Side-chain replacements in a minibinder against an armadillo repeat protein

The target is an armadillo repeat-containing domain-containing protein from Gnathostomata.

Target sequence: MSSGRSRFPGPDRFEYLQALVTEFQDTDSTDAKEQVLANLANFSYDPGNMEDLRTLQVTELFLDMLTEESENLVEFGIGGLCNLSVDPACRDQILESDGIALVTGCLSSRREETVLSAIGTLMNLARGAGPRAGSSPRERLTDPAVLQCMLRFSLSHSTRLRNLACVFLQDCCTPAQVERAQRQLQDCTQTALGIPLPQD

Starting binder sequence: GKRLEALKSAYYLSAIYLRQKLKDEETIEEFENFVKRYIKGELNFEEIEAFLRYIEKILKKAKAKFILKILRFAMKLFGIN

Structure prediction before any mutation:
Amino acid sequence: MSSGRSRFPGPDRFEYLQALVTEFQDTDSTDAKEQVLANLANFSYDPGNMEDLRTLQVTELFLDMLTEESENLVEFGIGGLCNLSVDPACRDQILESDGIALVTGCLSSRREETVLSAIGTLMNLARGAGPRAGSSPRERLTDPAVLQCMLRFSLSHSTRLRNLACVFLQDCCTPAQVERAQRQLQDCTQTALGIPLPQD
Amino acid sequence: GKRLEALKSAYYLSAIYLRQKLKDEETIEEFENFVKRYIKGELNFEEIEAFLRYIEKILKKAKAKFILKILRFAMKLFGIN
Repeated sequence: MSSGRSRFPGPDRFEYLQALVTEFQDTDSTDAKEQVLANLANFSYDPGNMEDLRTLQVTELFLDMLTEESENLVEFGIGGLCNLSVDPACRDQILESDGIALVTGCLSSRREETVLSAIGTLMNLARGAGPRAGSSPRERLTDPAVLQCMLRFSLSHSTRLRNLACVFLQDCCTPAQVERAQRQLQDCTQTALGIPLPQD
Repeated sequence: GKRLEALKSAYYLSAIYLRQKLKDEETIEEFENFVKRYIKGELNFEEIEAFLRYIEKILKKAKAKFILKILRFAMKLFGIN
């Protein structure tokens, strides 16, 4: 069990991350939760931290944040997931935890950063999706409602949002899927998910 | 495997919480020994279920919601509902 070892001067990084997760769970302060979550999300930029973050279930913590009322918690959570989703094991955790539905929900955010991170996460999941019997996670990632959102984003005045959505449509979808979603969008004035374009 | 990784996650998250919030070093030692015995193949299903439910009761009483969720995920991998 205690096979882990301290490797550096000062506090063990793993022990520091353990303490952060514990503080997040215990604090009632929204401001403190946001600071801790932002800190955890910052650790997710470094590939050297992926094993420790995975062991401490930080992926699950970020997923729990995606339905919070605090826009800051949601943004930090989805930003952290986007960073972690470059790792195959973290992608598996996201898929096993019904993460596609949670990440898709973030496409309705009024915050461009949240939407960008959600698109990035969906792209990572689509590129790394493993084979599955029956209903495929890839089919959920290319659901017509999601594609309709991406088509709307591809017409955004925001260059970042437009470019990322176009990359998703080009790299993660078939021409037939895109064409079908285009026809469905023309038949409806709003997406099947009811997701408006993020505010500029 | 997946079972061992889940037990390790549950242990690491539980250990710092038990130490800092509950000051319960005895339970930390018991959990560490449980994982060591699991690795050695010394535990049957009934022993695994009994210990994990013991930890579940402690975490539930302490209202450690996130850690409890992670423990319950591990329990589900063992077929404990």

All structures and binding effects described here are computed predictions, not laboratory measurements.

Step 1 makes the replacement Ile67Thr in binder helix 4, where isoleucine rests against target Gln25 and hydrogen-bonds to it through the backbone. Predicted binding is improved, and the variant becomes the current lead. Threonine keeps the backbone bond and adds a side-chain hydrogen bond to Gln25, so its hydroxyl probably suits this amide better than a hydrocarbon does.

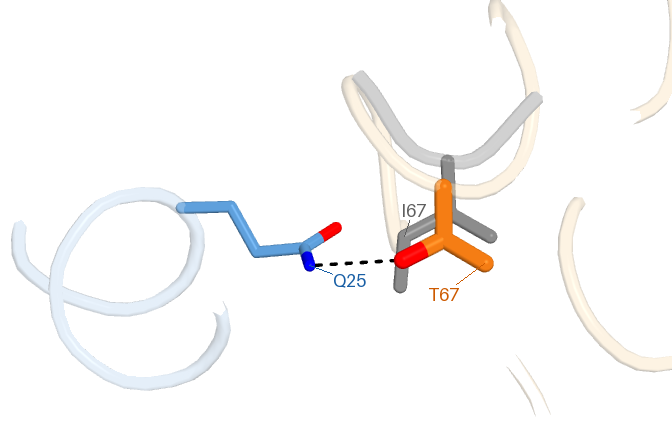
Ile67Thr beside target Gln25, with the old side chain gray, the new one orange and target residues blue. Each close-up shows one of several predicted models, with close polar atoms joined by dashes; the text counts only contacts that most of the models share.

Step 2, Ala6Met, alters a helix 1 alanine that has no lasting target contact. The variant ranks better and is carried forward. Methionine reaches target Gln57, plausibly adding buried surface. Elsewhere, binder Phe73 gains contact with target Glu60, while binder Lys65 loses a backbone hydrogen bond to target Gln25.

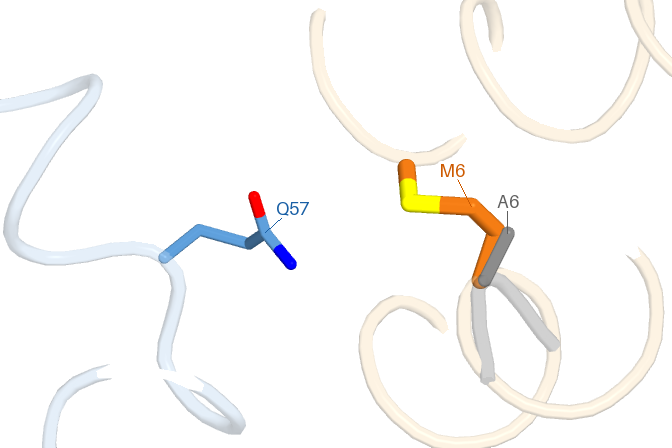
Ala6Met beside target Gln57.

Step 3 is Tyr17Trp in helix 1. The tyrosine lies against target Thr22, Gln25 and Asp26 and hydrogen-bonds to Asp26. The calculation strongly disfavors the replacement. No reliable binding arrangement emerges, but the larger indole may fit poorly, and it lacks the tyrosine hydroxyl.

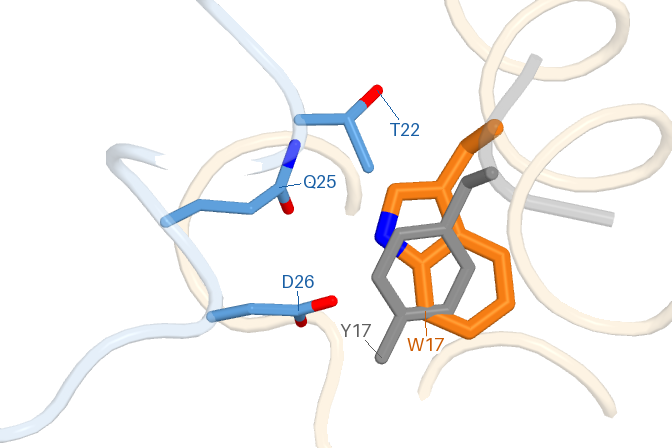
Tyr17Trp overlaid on the earlier pose, with target Thr22, Gln25 and Asp26.

In step 4, Met6Thr shortens the side chain touching target Gln57. Predicted binding is reduced, so methionine stays. Threonine makes no persistent target contact and, like alanine, is probably too short to span the gap.

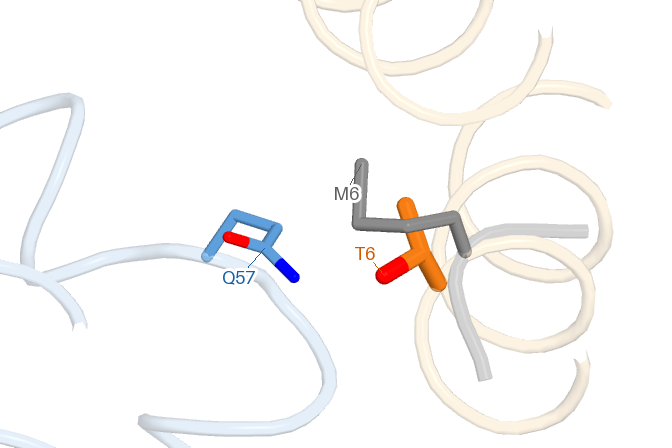
Met6Thr beside target Gln57.

Step 5, Leu13Tyr, changes the helix 1 leucine nestled among target Val21, Leu56 and Gln57. The variant ranks far worse. It cannot be placed on the target with confidence; a long ring with a polar tip may be unsuited to this largely nonpolar patch.

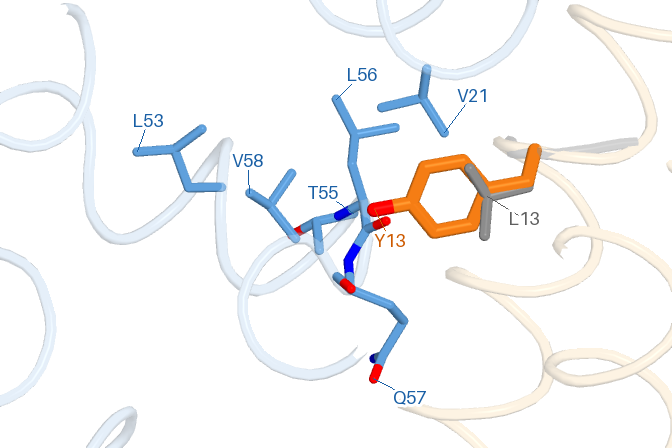
Leu13Tyr overlaid on the earlier pose, with target residues including Val21, Leu56 and Gln57.

Step 6 introduces Lys65His in helix 4, where lysine only grazes target Gln25. The replacement is predicted to be very harmful. The modelled complex becomes uncertain, and the lysine's slight contact does not explain so large an effect.

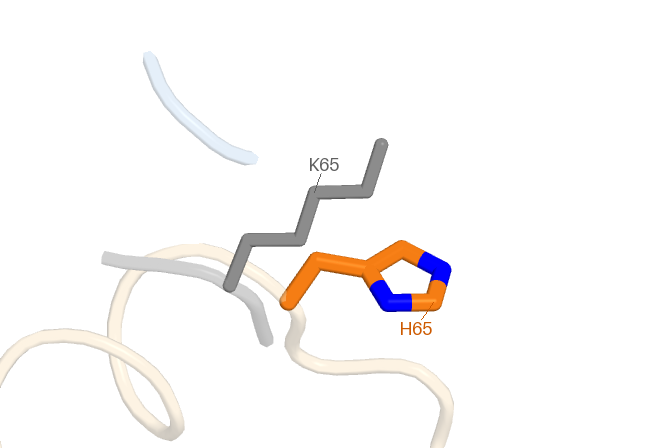
Lys65His overlaid on the earlier pose, with no target residue near enough to draw.

Step 7, Ile16Gly, removes a helix 1 side chain that leans on target Gln18. Predicted binding is greatly improved, making this variant the current lead. Glycine only brushes target Gln18 and Thr22, but binder Gln20 now meets target Ala19, and binder Lys21 gains a salt bridge to target Glu23. Removing the branched side chain may let this stretch of helix settle more closely against the target.

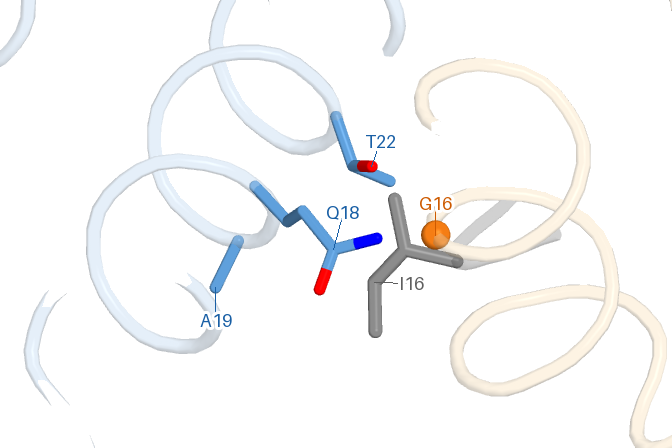
Ile16Gly with target Gln18, Ala19 and Thr22.

Step 8, Tyr17Arg, returns to the ring that covers target Thr22 and Gln25 and hydrogen-bonds to Asp26. It ranks far worse than the current lead, and no dependable pose is found. Although arginine could in principle pair with aspartate, this result and that for tryptophan suggest that the site needs tyrosine's particular shape and hydroxyl.

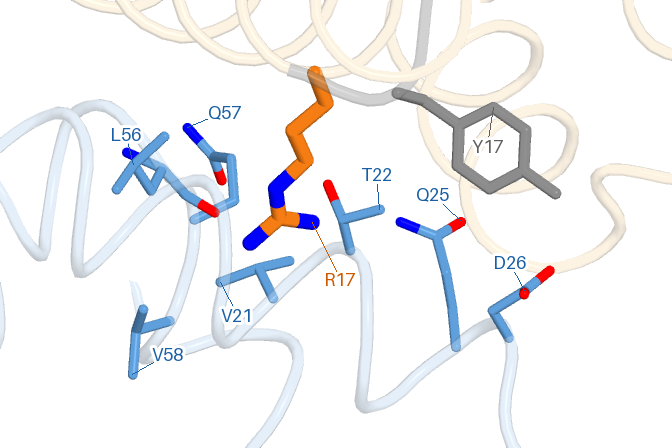
Tyr17Arg overlaid on the earlier pose, with target residues including Thr22, Gln25 and Asp26.

Step 9 is Phe66Ile in helix 4. The phenylalanine contacts target Val21, Gln25, Gln57, Glu60 and Leu61, with a backbone hydrogen bond to Gln25. Predicted binding is sharply reduced. Isoleucine retains that bond but touches only target Phe24 and Gln25, and binder Phe73 leaves target Glu60. The smaller, branched side chain apparently cannot cover the surface that the ring spans.

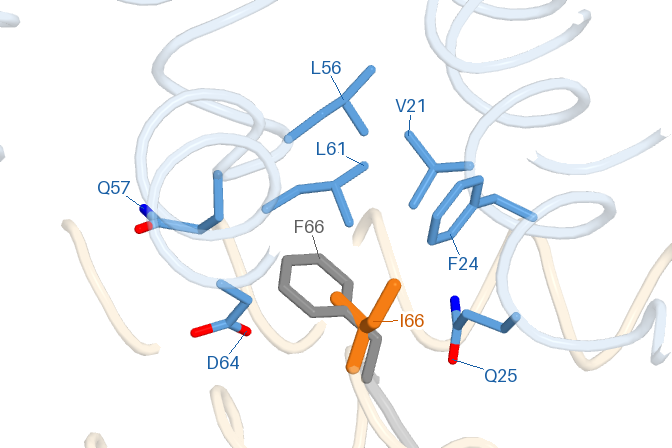
Phe66Ile with target residues including Val21, Phe24, Gln25, Gln57 and Leu61.

In step 10, Ile70Thr alters a helix 4 residue lying against target Gln57 and Glu60. The change is strongly disfavored by the calculation. Threonine scarcely reaches Gln57 and the binder shifts, losing the hydrogen bond from its Ser9 to Gln57 and the contacts of its Gln20 and Phe73 with target Ala19 and Glu60, respectively. Isoleucine's nonpolar bulk probably helps keep the binder seated.

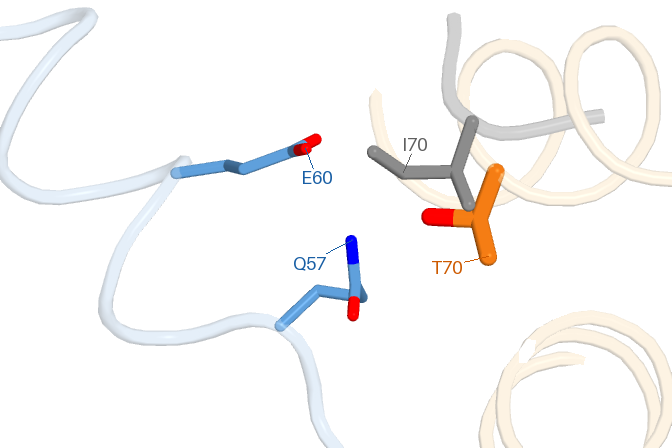
Ile70Thr with target Gln57 and Glu60.

Step 11 repeats Met6Thr, again replacing the methionine that touches target Gln57, now in a binder carrying Gly16. Predicted binding is essentially unchanged, and the current lead is retained. Threonine again finds no stable partner, and binder Phe73 loses contact with target Glu60. Methionine may matter less once the contacts that accompany Gly16 are present.

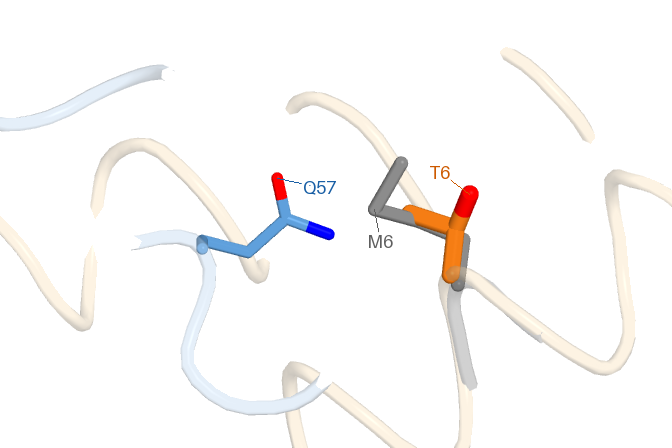
Met6Thr shown with target Gln57.

Step 12, Leu13Met, exchanges the leucine contacting target Val21, Leu56 and Gln57 for an unbranched residue. The variant ranks far worse. The binder moves, and methionine holds no consistent contact. Binder Tyr17 loses its packing against target Thr22 and Asp26, and binder Lys21 its salt bridge to target Glu23. Together with the tyrosine result, this suggests that leucine's shape matters beyond its hydrophobicity.

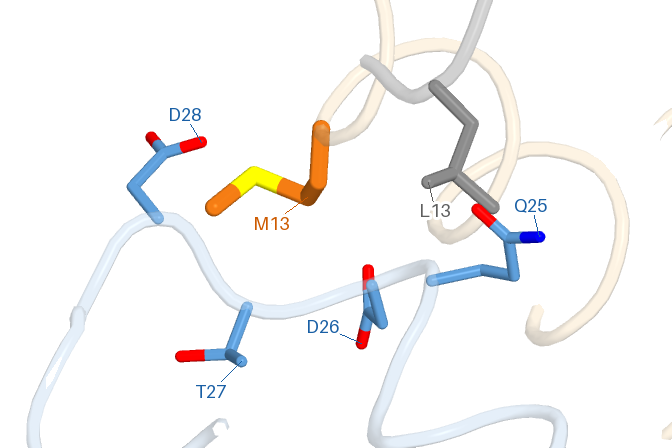
Leu13Met with the old binder overlaid on the new pose, near target Gln25, Asp26, Thr27 and Asp28.

Step 13 makes Lys21Tyr in helix 1, where lysine touches target Thr22 and Asp26 and forms salt bridges with Glu23 and Asp26. This is predicted to be very harmful. No trustworthy pose results, plausibly because a neutral ring cannot replace the positive charge facing these acidic residues.

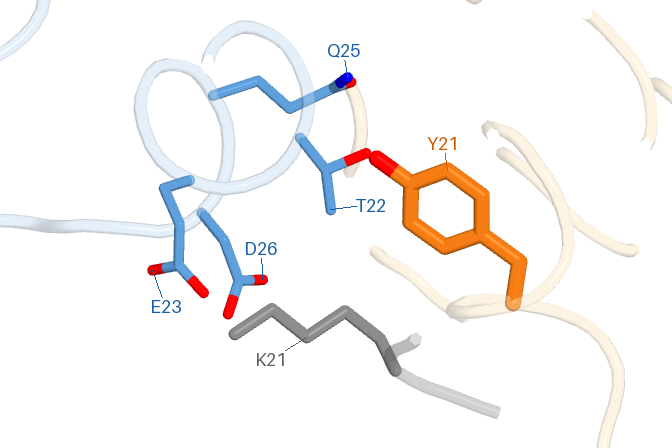
Lys21Tyr overlaid on the earlier pose, with target Thr22, Glu23, Gln25 and Asp26.

Step 14 is Ser9Met in helix 1. The serine sits against target Gln57, hydrogen-bonding to it and to the backbone of target Thr55. Predicted binding is greatly reduced. Methionine touches target Arg54, Thr55 and Gln57 without those hydrogen bonds, and the wider packing seems to be poor compensation.

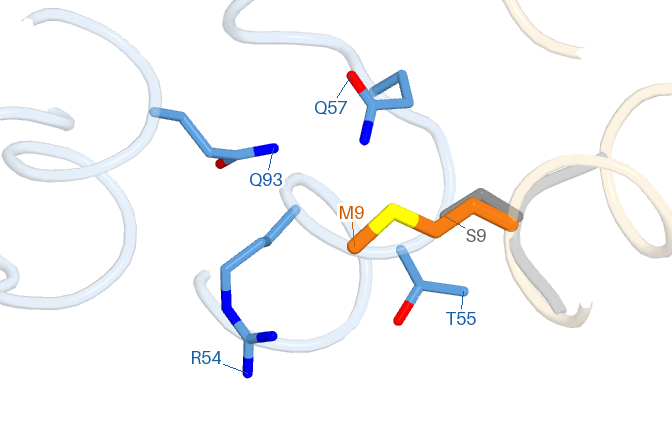
Ser9Met with target Arg54, Thr55, Gln57 and Gln93.

In step 15, Phe73Ser removes a helix 4 ring that rests on target Glu60. The replacement is predicted to be about harmless, but it is not carried forward. Serine makes no lasting target contact, which suggests that the ring adds little at this interface.

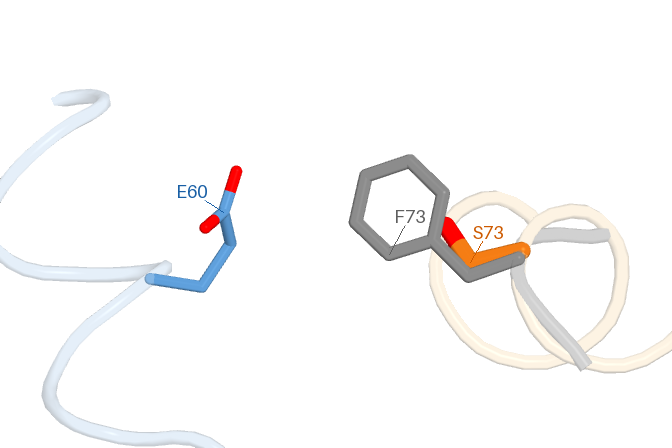
Phe73Ser beside target Glu60.

Step 16, Phe66Asp, replaces the ring spanning target Val21, Gln25, Gln57, Glu60 and Leu61. The calculation strongly disfavors it. Aspartate packs only against Gln25 and brings its negative charge near target Asp64. Binder Leu13 also loses target Val21, and binder Tyr17 loses target Thr22 and Gln25. Charge repulsion probably compounds the loss of coverage seen with isoleucine.

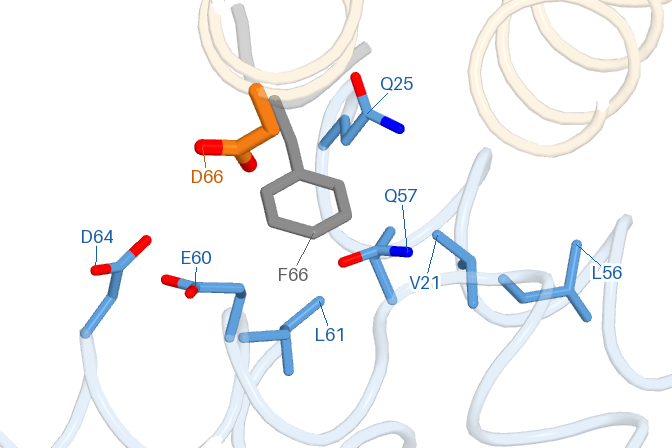
Phe66Asp with target residues including Val21, Gln25, Glu60, Leu61 and Asp64.

Step 17, Ser9His, changes the serine that hydrogen-bonds to target Gln57 and the Thr55 backbone. The variant ranks worse, and serine stays. Histidine preserves these bonds and packs against both residues, but binder Lys21 loses its salt bridge to target Glu23. The retained bonds may explain why the penalty is milder than with methionine, while the added bulk may disturb the seating of helix 1.

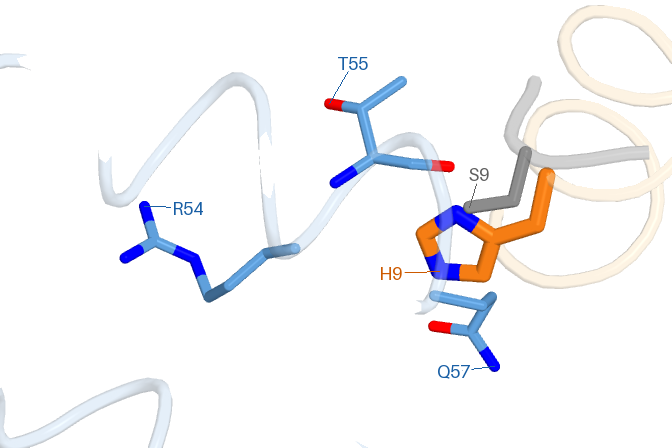
Ser9His with target Arg54, Thr55 and Gln57.

The best design overall is Ala6Met/Ile16Gly/Ile67Thr, from step 7. It ranks far better than the starting binder, and its interface is predicted with confidence.

Final binder sequence: GKRLEMLKSAYYLSAGYLRQKLKDEETIEEFENFVKRYIKGELNFEEIEAFLRYIEKILKKAKAKFTLKILRFAMKLFGIN

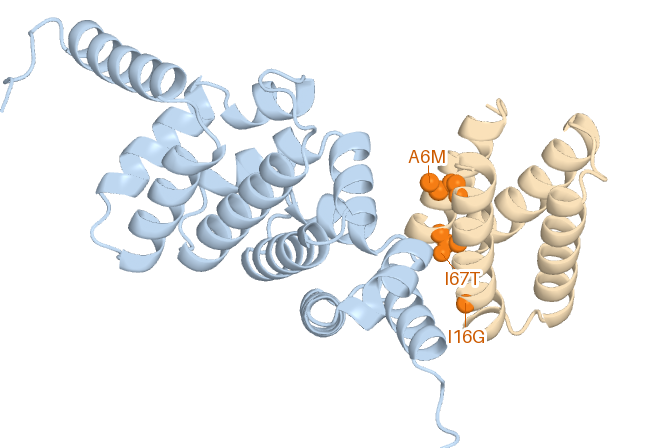
The final complex, with the target pale blue, the binder pale orange and side chains that differ from the start as orange spheres.

The predictions favor a binder that engages this target through helices 1 and 4. On helix 1, they favor a small hydrogen-bonding Ser9 for target Thr55 and Gln57, a branched nonpolar Leu13 for target Val21 and Leu56, Tyr17 for target Thr22, Gln25 and Asp26, and a positive Lys21 for target Glu23 and Asp26. Glycine is much preferred to isoleucine at binder position 16. On helix 4, they favor a broad aromatic Phe66, a polar Thr67 facing target Gln25, and a nonpolar Ile70 against target Gln57 and Glu60.

Binder Met6 is predicted to help before Gly16 is introduced but matters little afterward, and binder Phe73 appears dispensable. Binder Tyr12 contacts target Phe14, Gln18 and Thr55, binder Lys2 pairs with target Glu96, and binder Lys69 pairs with target Glu60 and Asp64, though no replacement tests these positions. The binder changes that the calculations argue against are enlarging Ser9, exchanging Leu13 or Tyr17 even for similar residues, shrinking Phe66 or Ile70, and placing a negative charge near target Asp64. They also disfavor a neutral ring in place of binder Lys21 and, for unclear reasons, histidine in place of binder Lys65.